Mutating a nanobody against an Lrp/AsnC family regulator

The target, an Lrp/AsnC family transcriptional regulator from a Candidatus Bathyarchaeota archaeon: MTYGCVLINVSNGKVAQVLEKVKKIDGVIDAFECFGRFDIVVLIQTSDISELAMLTAEINSIDGVDKTETLVAS

The starting nanobody: QVQLVESGGGMVQPGGSLRLSCAASGFSISDYIMSWVRRAPGKGPEWVSTILDEGDYTNYADSVKGRFTISRDNAKNTLYLQMNSLKPEDTALYYCAALSLTYLEFHWGQGTQVTVSS

Modelled complex:
Amino acid sequence: MTYGCVLINVSNGKVAQVLEKVKKIDGVIDAFECFGRFDIVVLIQTSDISELAMLTAEINSIDGVDKTETLVAS
Amino acid sequence: QVQLVESGGGMVQPGGSLRLSCAASGFSISDYIMSWVRRAPGKGPEWVSTILDEGDYTNYADSVKGRFTISRDNAKNTLYLQMNSLKPEDTALYYCAALSLTYLEFHWGQGTQVTVSS
Repeated sequence: MTYGCVLINVSNGKVAQVLEKVKKIDGVIDAFECFGRFDIVVLIQTSDISELAMLTAEINSIDGVDKTETLVAS
Repeated sequence: QVQLVESGGGMVQPGGSLRLSCAASGFSISDYIMSWVRRAPGKGPEWVSTILDEGDYTNYADSVKGRFTISRDNAKNTLYLQMNSLKPEDTALYYCAALSLTYLEFHWGQGTQVTVSS
């Protein structure tokens, strides 16, 4: 099992829409709004690192997502 | 060596209380967003609660609101979860997680077992 998170910056006015979409993706534990350098934190559990990369790509393709950073749990 | 170690789990009857601790070593939690996540038998992980690095924002899953309280003691480098009015559906392995948006680091513990049964 791989635990990770995706940090998301979104376009103005898109936080709620992106939050709703990411929460429905298989492998997403939860997602919540944050303040500072990023707008959304997504907590993720997948079978391996390859699956985590695929989820990151899926999140990047959501309308309103400007930038993502993906972290793997140490 | 970075490590998160959960403790305080155990067996308790419905309606009881437990306090979980998560002790961090190798880093200071003061710059970290801290979360509790649980895994019930045969199920995937479920988010429970998050507390921001300033401690001025906490959030809870609907299933635990009003019963669970997340807190942190940065001086002791420890995260807590006070669990009251426990139900059988709260039975799970409880993990803590630490995220730094400054250092872009994410750490996950080994978990502590909570069992709520008659």

The site consists of several target strands and a loop from Cys34 to Phe38. The nanobody's CDR3 covers a hydrophobic patch that includes target Cys5, Leu7, Val41, Leu43 and Leu71, while CDR1 and CDR2 meet target Phe32, with CDR2 also reaching Phe35. The framework touches target Tyr3, Ile29, Asp30 and Gln45.

Every structure and outcome here is computed, and none comes from a binding measurement. All mutations are in the nanobody, and numbering runs sequentially along each chain, without an antibody scheme.

Step 1 puts arginine in place of Glu54 in CDR2, and the design ranks about level with the start. Neither side chain holds a steady contact with the target, which may explain why reversing the charge matters little. Binder Thr50 loses touch with target Phe32, and the starting design stays.

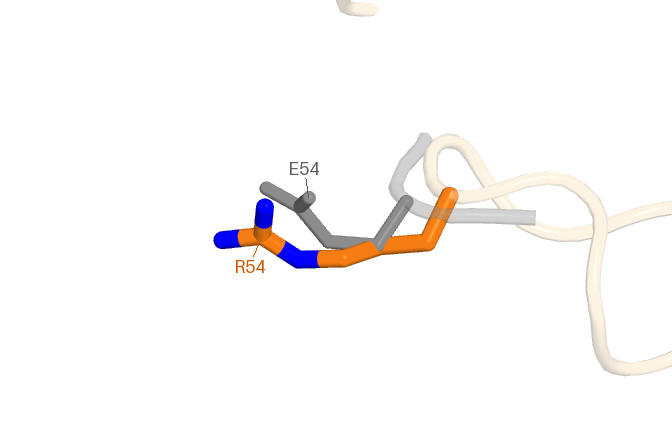
Arginine in place of Glu54, with the old side chain gray and the new one orange; target residues, blue in close-ups, are too distant to appear. Only one of the repeated predictions is pictured each time, with dashes for its possible hydrogen bonds; the text follows the consensus of the predictions, so the two can differ.

Step 2, proline in place of Leu104 in CDR3, is a predicted loss. The leucine rests against target Phe38 and Leu71, whereas the variant cannot be placed reliably. Proline shortens the side chain and restricts the backbone, and either could disturb the loop.

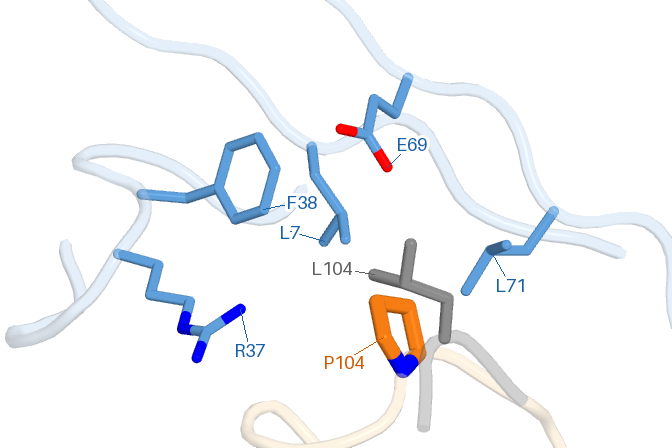
Proline in place of Leu104, with target Leu7, Phe38 and Leu71.

Step 3 tries threonine in place of Phe106 in CDR3 and ranks worse. The phenylalanine nestles among target Tyr3, Gly4, Cys5, Leu43, Leu71 and Ala73, and forms a backbone-to-backbone hydrogen bond with target Ser74. The variant's placement is uncertain, but a small polar side chain probably leaves this hollow underfilled.

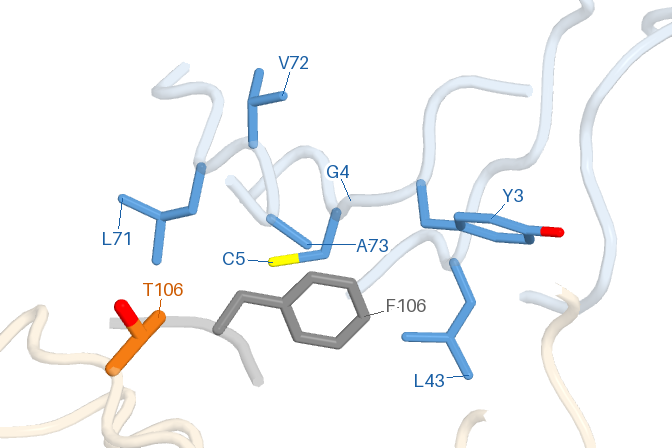
Threonine in place of Phe106, with target Cys5, Leu43 and Leu71.

In step 4, tyrosine in place of Phe106 is inferior by the score, and no dependable complex emerges. The ring remains, but it now carries a hydroxyl, which may lack room or a hydrogen-bond partner near target Cys5 and Leu43.

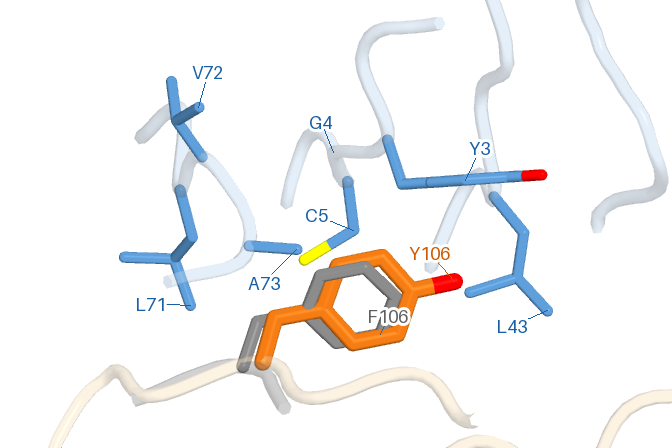
Tyrosine in place of Phe106, with target Cys5, Leu43 and Ala73.

Step 5 combines tyrosine in place of Ile33 in CDR1 with valine in place of Leu104, and is predicted to diminish binding. Ile33 lies against target Phe32, where tyrosine might be too bulky, and valine might fall short of target Phe38 and Leu71. The new contacts are unresolved, and either mutation could be responsible.

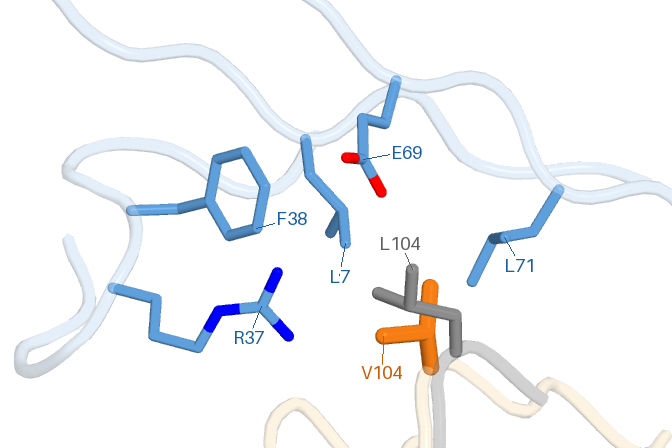
Valine in place of Leu104, with target Phe38 and Leu71.

Step 6 puts isoleucine in place of Tyr57 in CDR2 and ranks better, becoming the best design so far. The tyrosine has no lasting contact, while isoleucine grazes target Phe35, a suitable partner for a nonpolar side chain. Binder Arg39 also gains a hydrogen bond to target Gln45. Such small changes explain the result only in part.

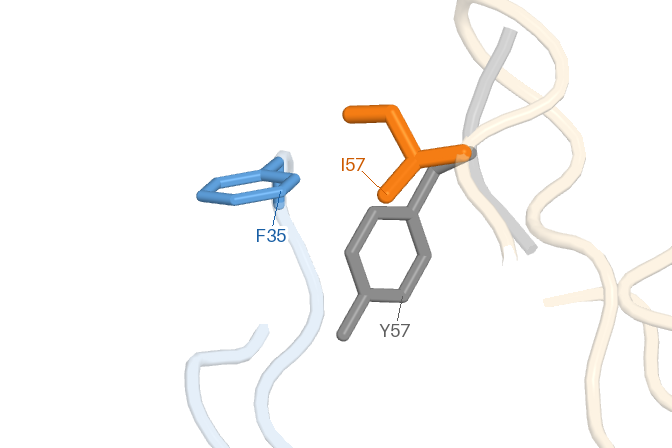
Isoleucine in place of Tyr57, with target Phe35.

Step 7 pairs leucine in place of Ile33 with glutamate in place of Thr50 in CDR2, for a large predicted loss. Both original residues lean on target Phe32, and the variant has no trustworthy placement. Burying a charge beside that ring could be costly, though the altered branching at position 33 may also contribute.

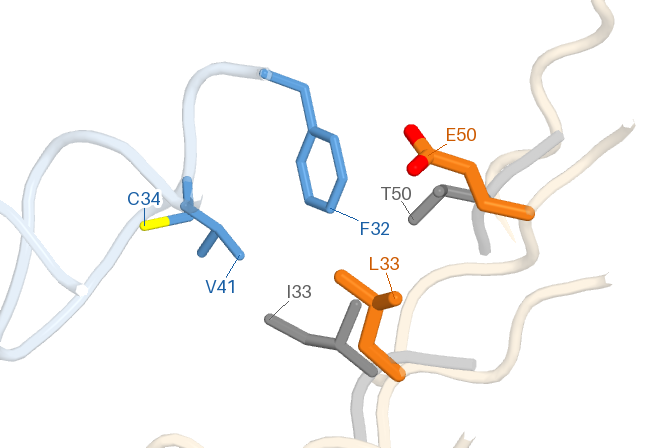
Leucine in place of Ile33 and glutamate in place of Thr50, with target Phe32, Cys34 and Val41.

Step 8 tries tyrosine in place of Phe106 on the design carrying Ile57, and ranks far worse. The phenylalanine's broad contact again gives way to an uncertain complex. A loss in two backgrounds strengthens the inference that this hollow disfavors the hydroxyl.

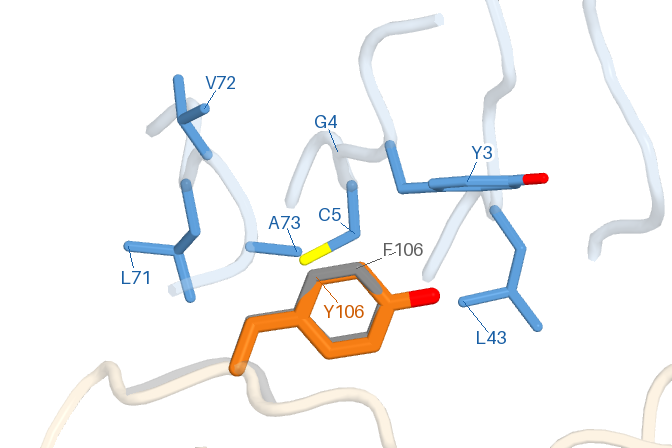
Tyrosine in place of Phe106, with target Gly4, Cys5 and Leu43.

Step 9 introduces tyrosine in place of both Glu54 and CDR3's Glu105, leaving the ranking essentially unchanged. Tyr54 turns a glancing contact with target Phe35 into a fuller one, position 105 still only brushes target Leu71, and binder Leu104 gains contact with target Arg37. More contact need not mean a better design, and neither mutation is kept.

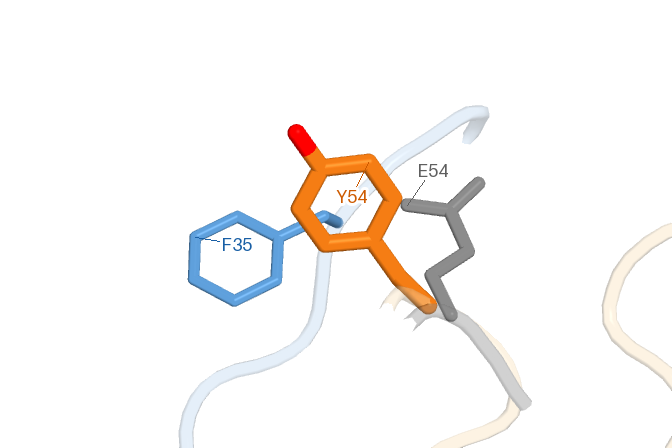
Tyrosine in place of Glu54, with target Phe35.

Step 10, with isoleucine in place of both CDR2's Leu52 and Leu104, is far inferior by the score. In the best design so far, Leu52 spans target Phe32 and Phe35, and Leu104 meets target Leu71. Isoleucine is similarly hydrophobic but branches nearer the backbone, so shape at one or both positions is the likely problem, although no reliable structure confirms it.

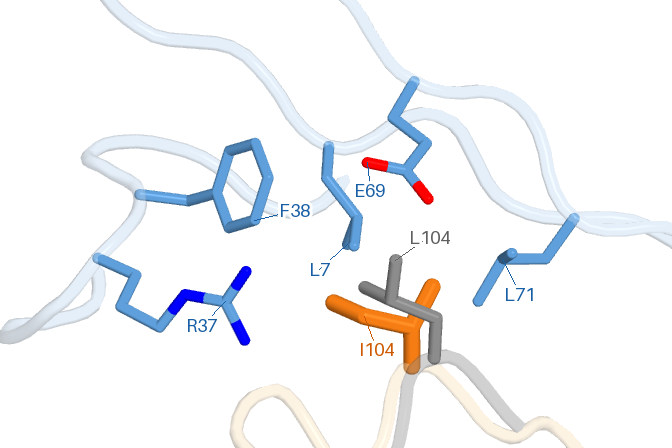
Isoleucine in place of Leu104, with target Arg37, Phe38 and Leu71.

Step 11 brings alanine in place of Ile33 and histidine in place of Phe106, and is predicted to diminish binding sharply. Alanine offers target Phe32 less surface, and histidine offers the hydrophobic hollow a smaller, more polar ring. Either could account for the poorly defined complex.

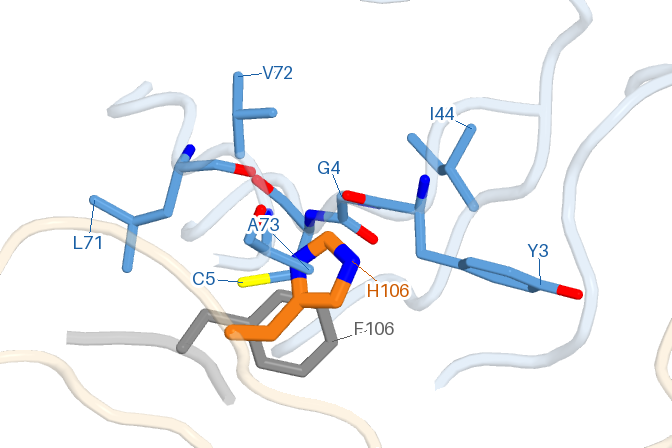
Histidine in place of Phe106, laid onto the earlier design's pose, with target Cys5, Ile44 and Leu71.

In step 12, tryptophan in place of Leu104 ranks far worse. The leucine's spot beside target Leu71 may be too tight for a double ring, though the variant cannot be positioned with confidence. Together with the proline result, this suggests that leucine's size and shape suit the position.

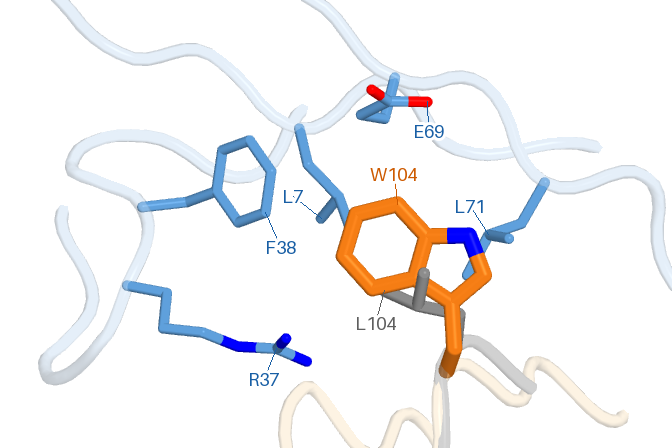
Tryptophan in place of Leu104, with target Phe38, Glu69 and Leu71.

Step 13 sets phenylalanine in place of Leu99 in CDR3, a large predicted loss. The leucine fits against target Cys5, Leu7 and Val41. These strand residues probably cannot make way for a larger, rigid ring, but the variant's own contacts are unknown.

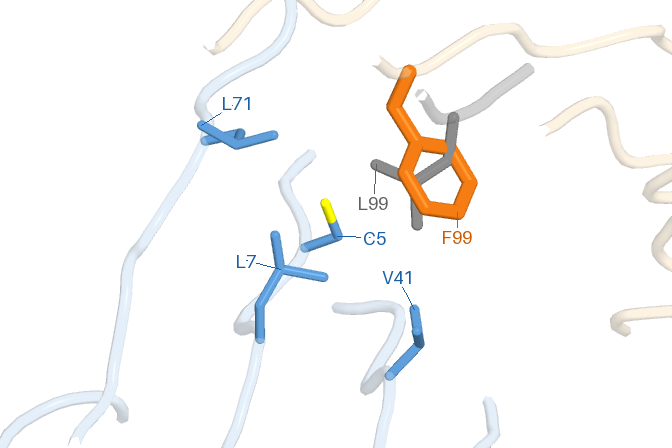
Phenylalanine in place of Leu99, with target Cys5, Leu7 and Val41.

Step 14, glutamate in place of Thr102 in CDR3, is predicted to boost binding and is carried forward with Ile57. The backbone here hydrogen-bonds to target Arg37 both before and after. A negative charge near that arginine may help, although no salt bridge appears. Elsewhere, binder Leu104 regains target Phe38, while binder Arg39 and Phe106 lose target Gln45 and Tyr3 respectively, so the contacts give no clear explanation.

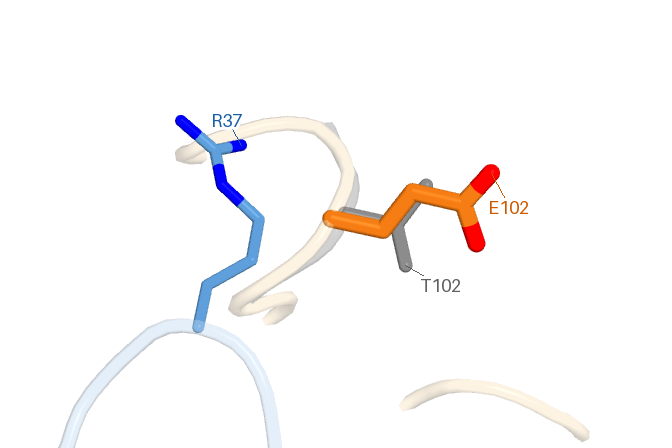
Glutamate in place of Thr102, with target Arg37.

With threonine in place of Glu54, step 15 ranks about the same as the best design so far and is not kept. Both residues merely skim target Phe35, consistent with a tolerant position at the rim.

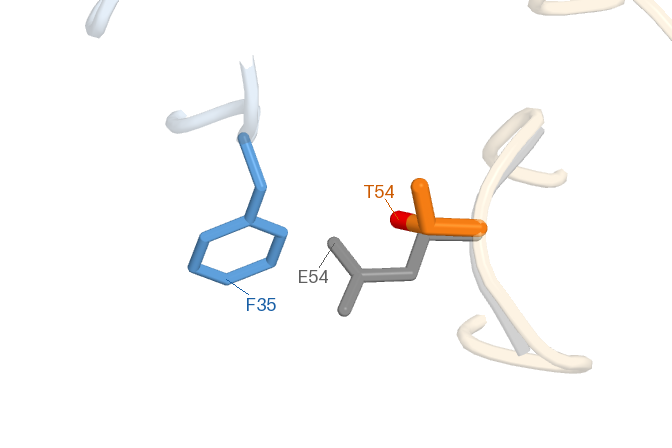
Threonine in place of Glu54, with target Phe35.

Step 16 joins isoleucine in place of Leu52 with leucine in place of Phe106, and is far inferior by the score. Position 52 lets go of target Phe32 and Phe35. Leu106 keeps target Gly4, Ala73 and the backbone pairing with Ser74, but no longer reaches Cys5, Leu43 or Leu71. Binder Thr50 also loses target Phe32, and binder Leu99 loses target Leu7. The pair seems to loosen both hydrophobic patches.

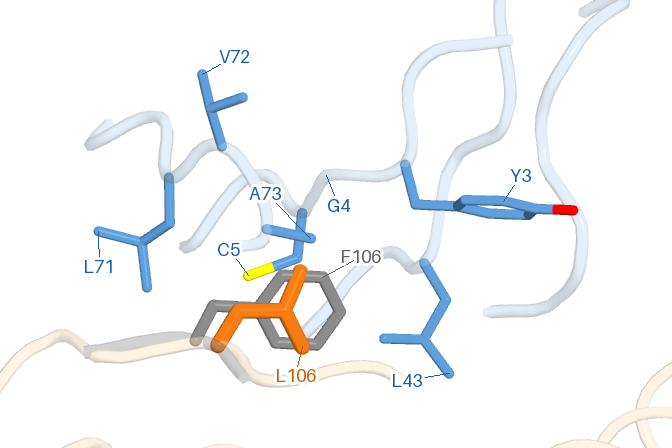
Leucine in place of Phe106, with target Gly4, Cys5, Leu43, Leu71 and Ala73.

Step 17 puts methionine in place of Leu52 and glutamate in place of Leu101 in CDR3; the result is superior by the score, and both are kept. Met52 holds target Phe32 but gives up Phe35. Glu101 trades the leucine's contacts with target Leu7 and Cys34 for Gly36 and Phe38, keeps its backbone bond to Arg37, and adds hydrogen bonds to the backbone of Arg37 and Phe38. Binder Arg39 regains target Gln45. A carboxylate suits a loop's exposed backbone NH groups, which may explain the gain, but neither mutation is tested alone.

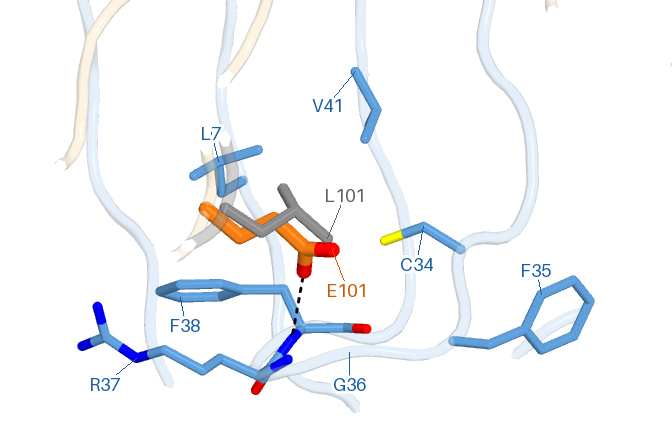
Glutamate in place of Leu101, with target Leu7, Cys34, Gly36, Arg37 and Phe38.

The best design overall carries Met52, Ile57, Glu101 and Glu102, ranks far better than the start and has a confidently predicted interface: QVQLVESGGGMVQPGGSLRLSCAASGFSISDYIMSWVRRAPGKGPEWVSTIMDEGDITNYADSVKGRFTISRDNAKNTLYLQMNSLKPEDTALYYCAALSEEYLEFHWGQGTQVTVSS

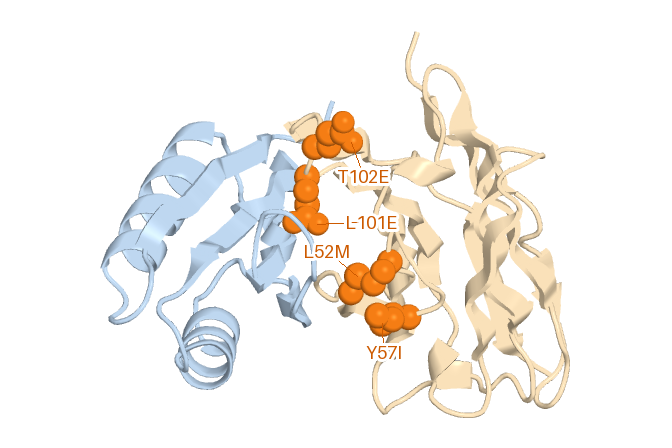
The final complex, with the target pale blue, the binder pale orange and the side chains that differ from the start as orange spheres.

Against this target, the predictions favor a closely fitted hydrophobic CDR3, with phenylalanine at 106 and leucine at 99 on the target's strands. They also favor keeping Leu104, although its contacts fade in the final model. Binder Ile33, Thr50 and Met52 supply uncharged surfaces around target Phe32, Ile57 meets target Phe35, and the framework's Arg39, Pro45, Trp47 and Trp108 add contacts that no step tests. Beside the target's Arg37 loop, the preferred design has glutamates at 101 and 102, the former assessed only together with Met52. Binder position 54 accepts varied side chains.

The predictions argue against smaller or more polar residues at binder position 106, an aromatic ring at 99, and proline or added bulk at 104. Isoleucine at 52 or 104, valine at 104, a charge at 50 and replacements of Ile33 also look unfavorable, though that evidence comes only from paired mutations.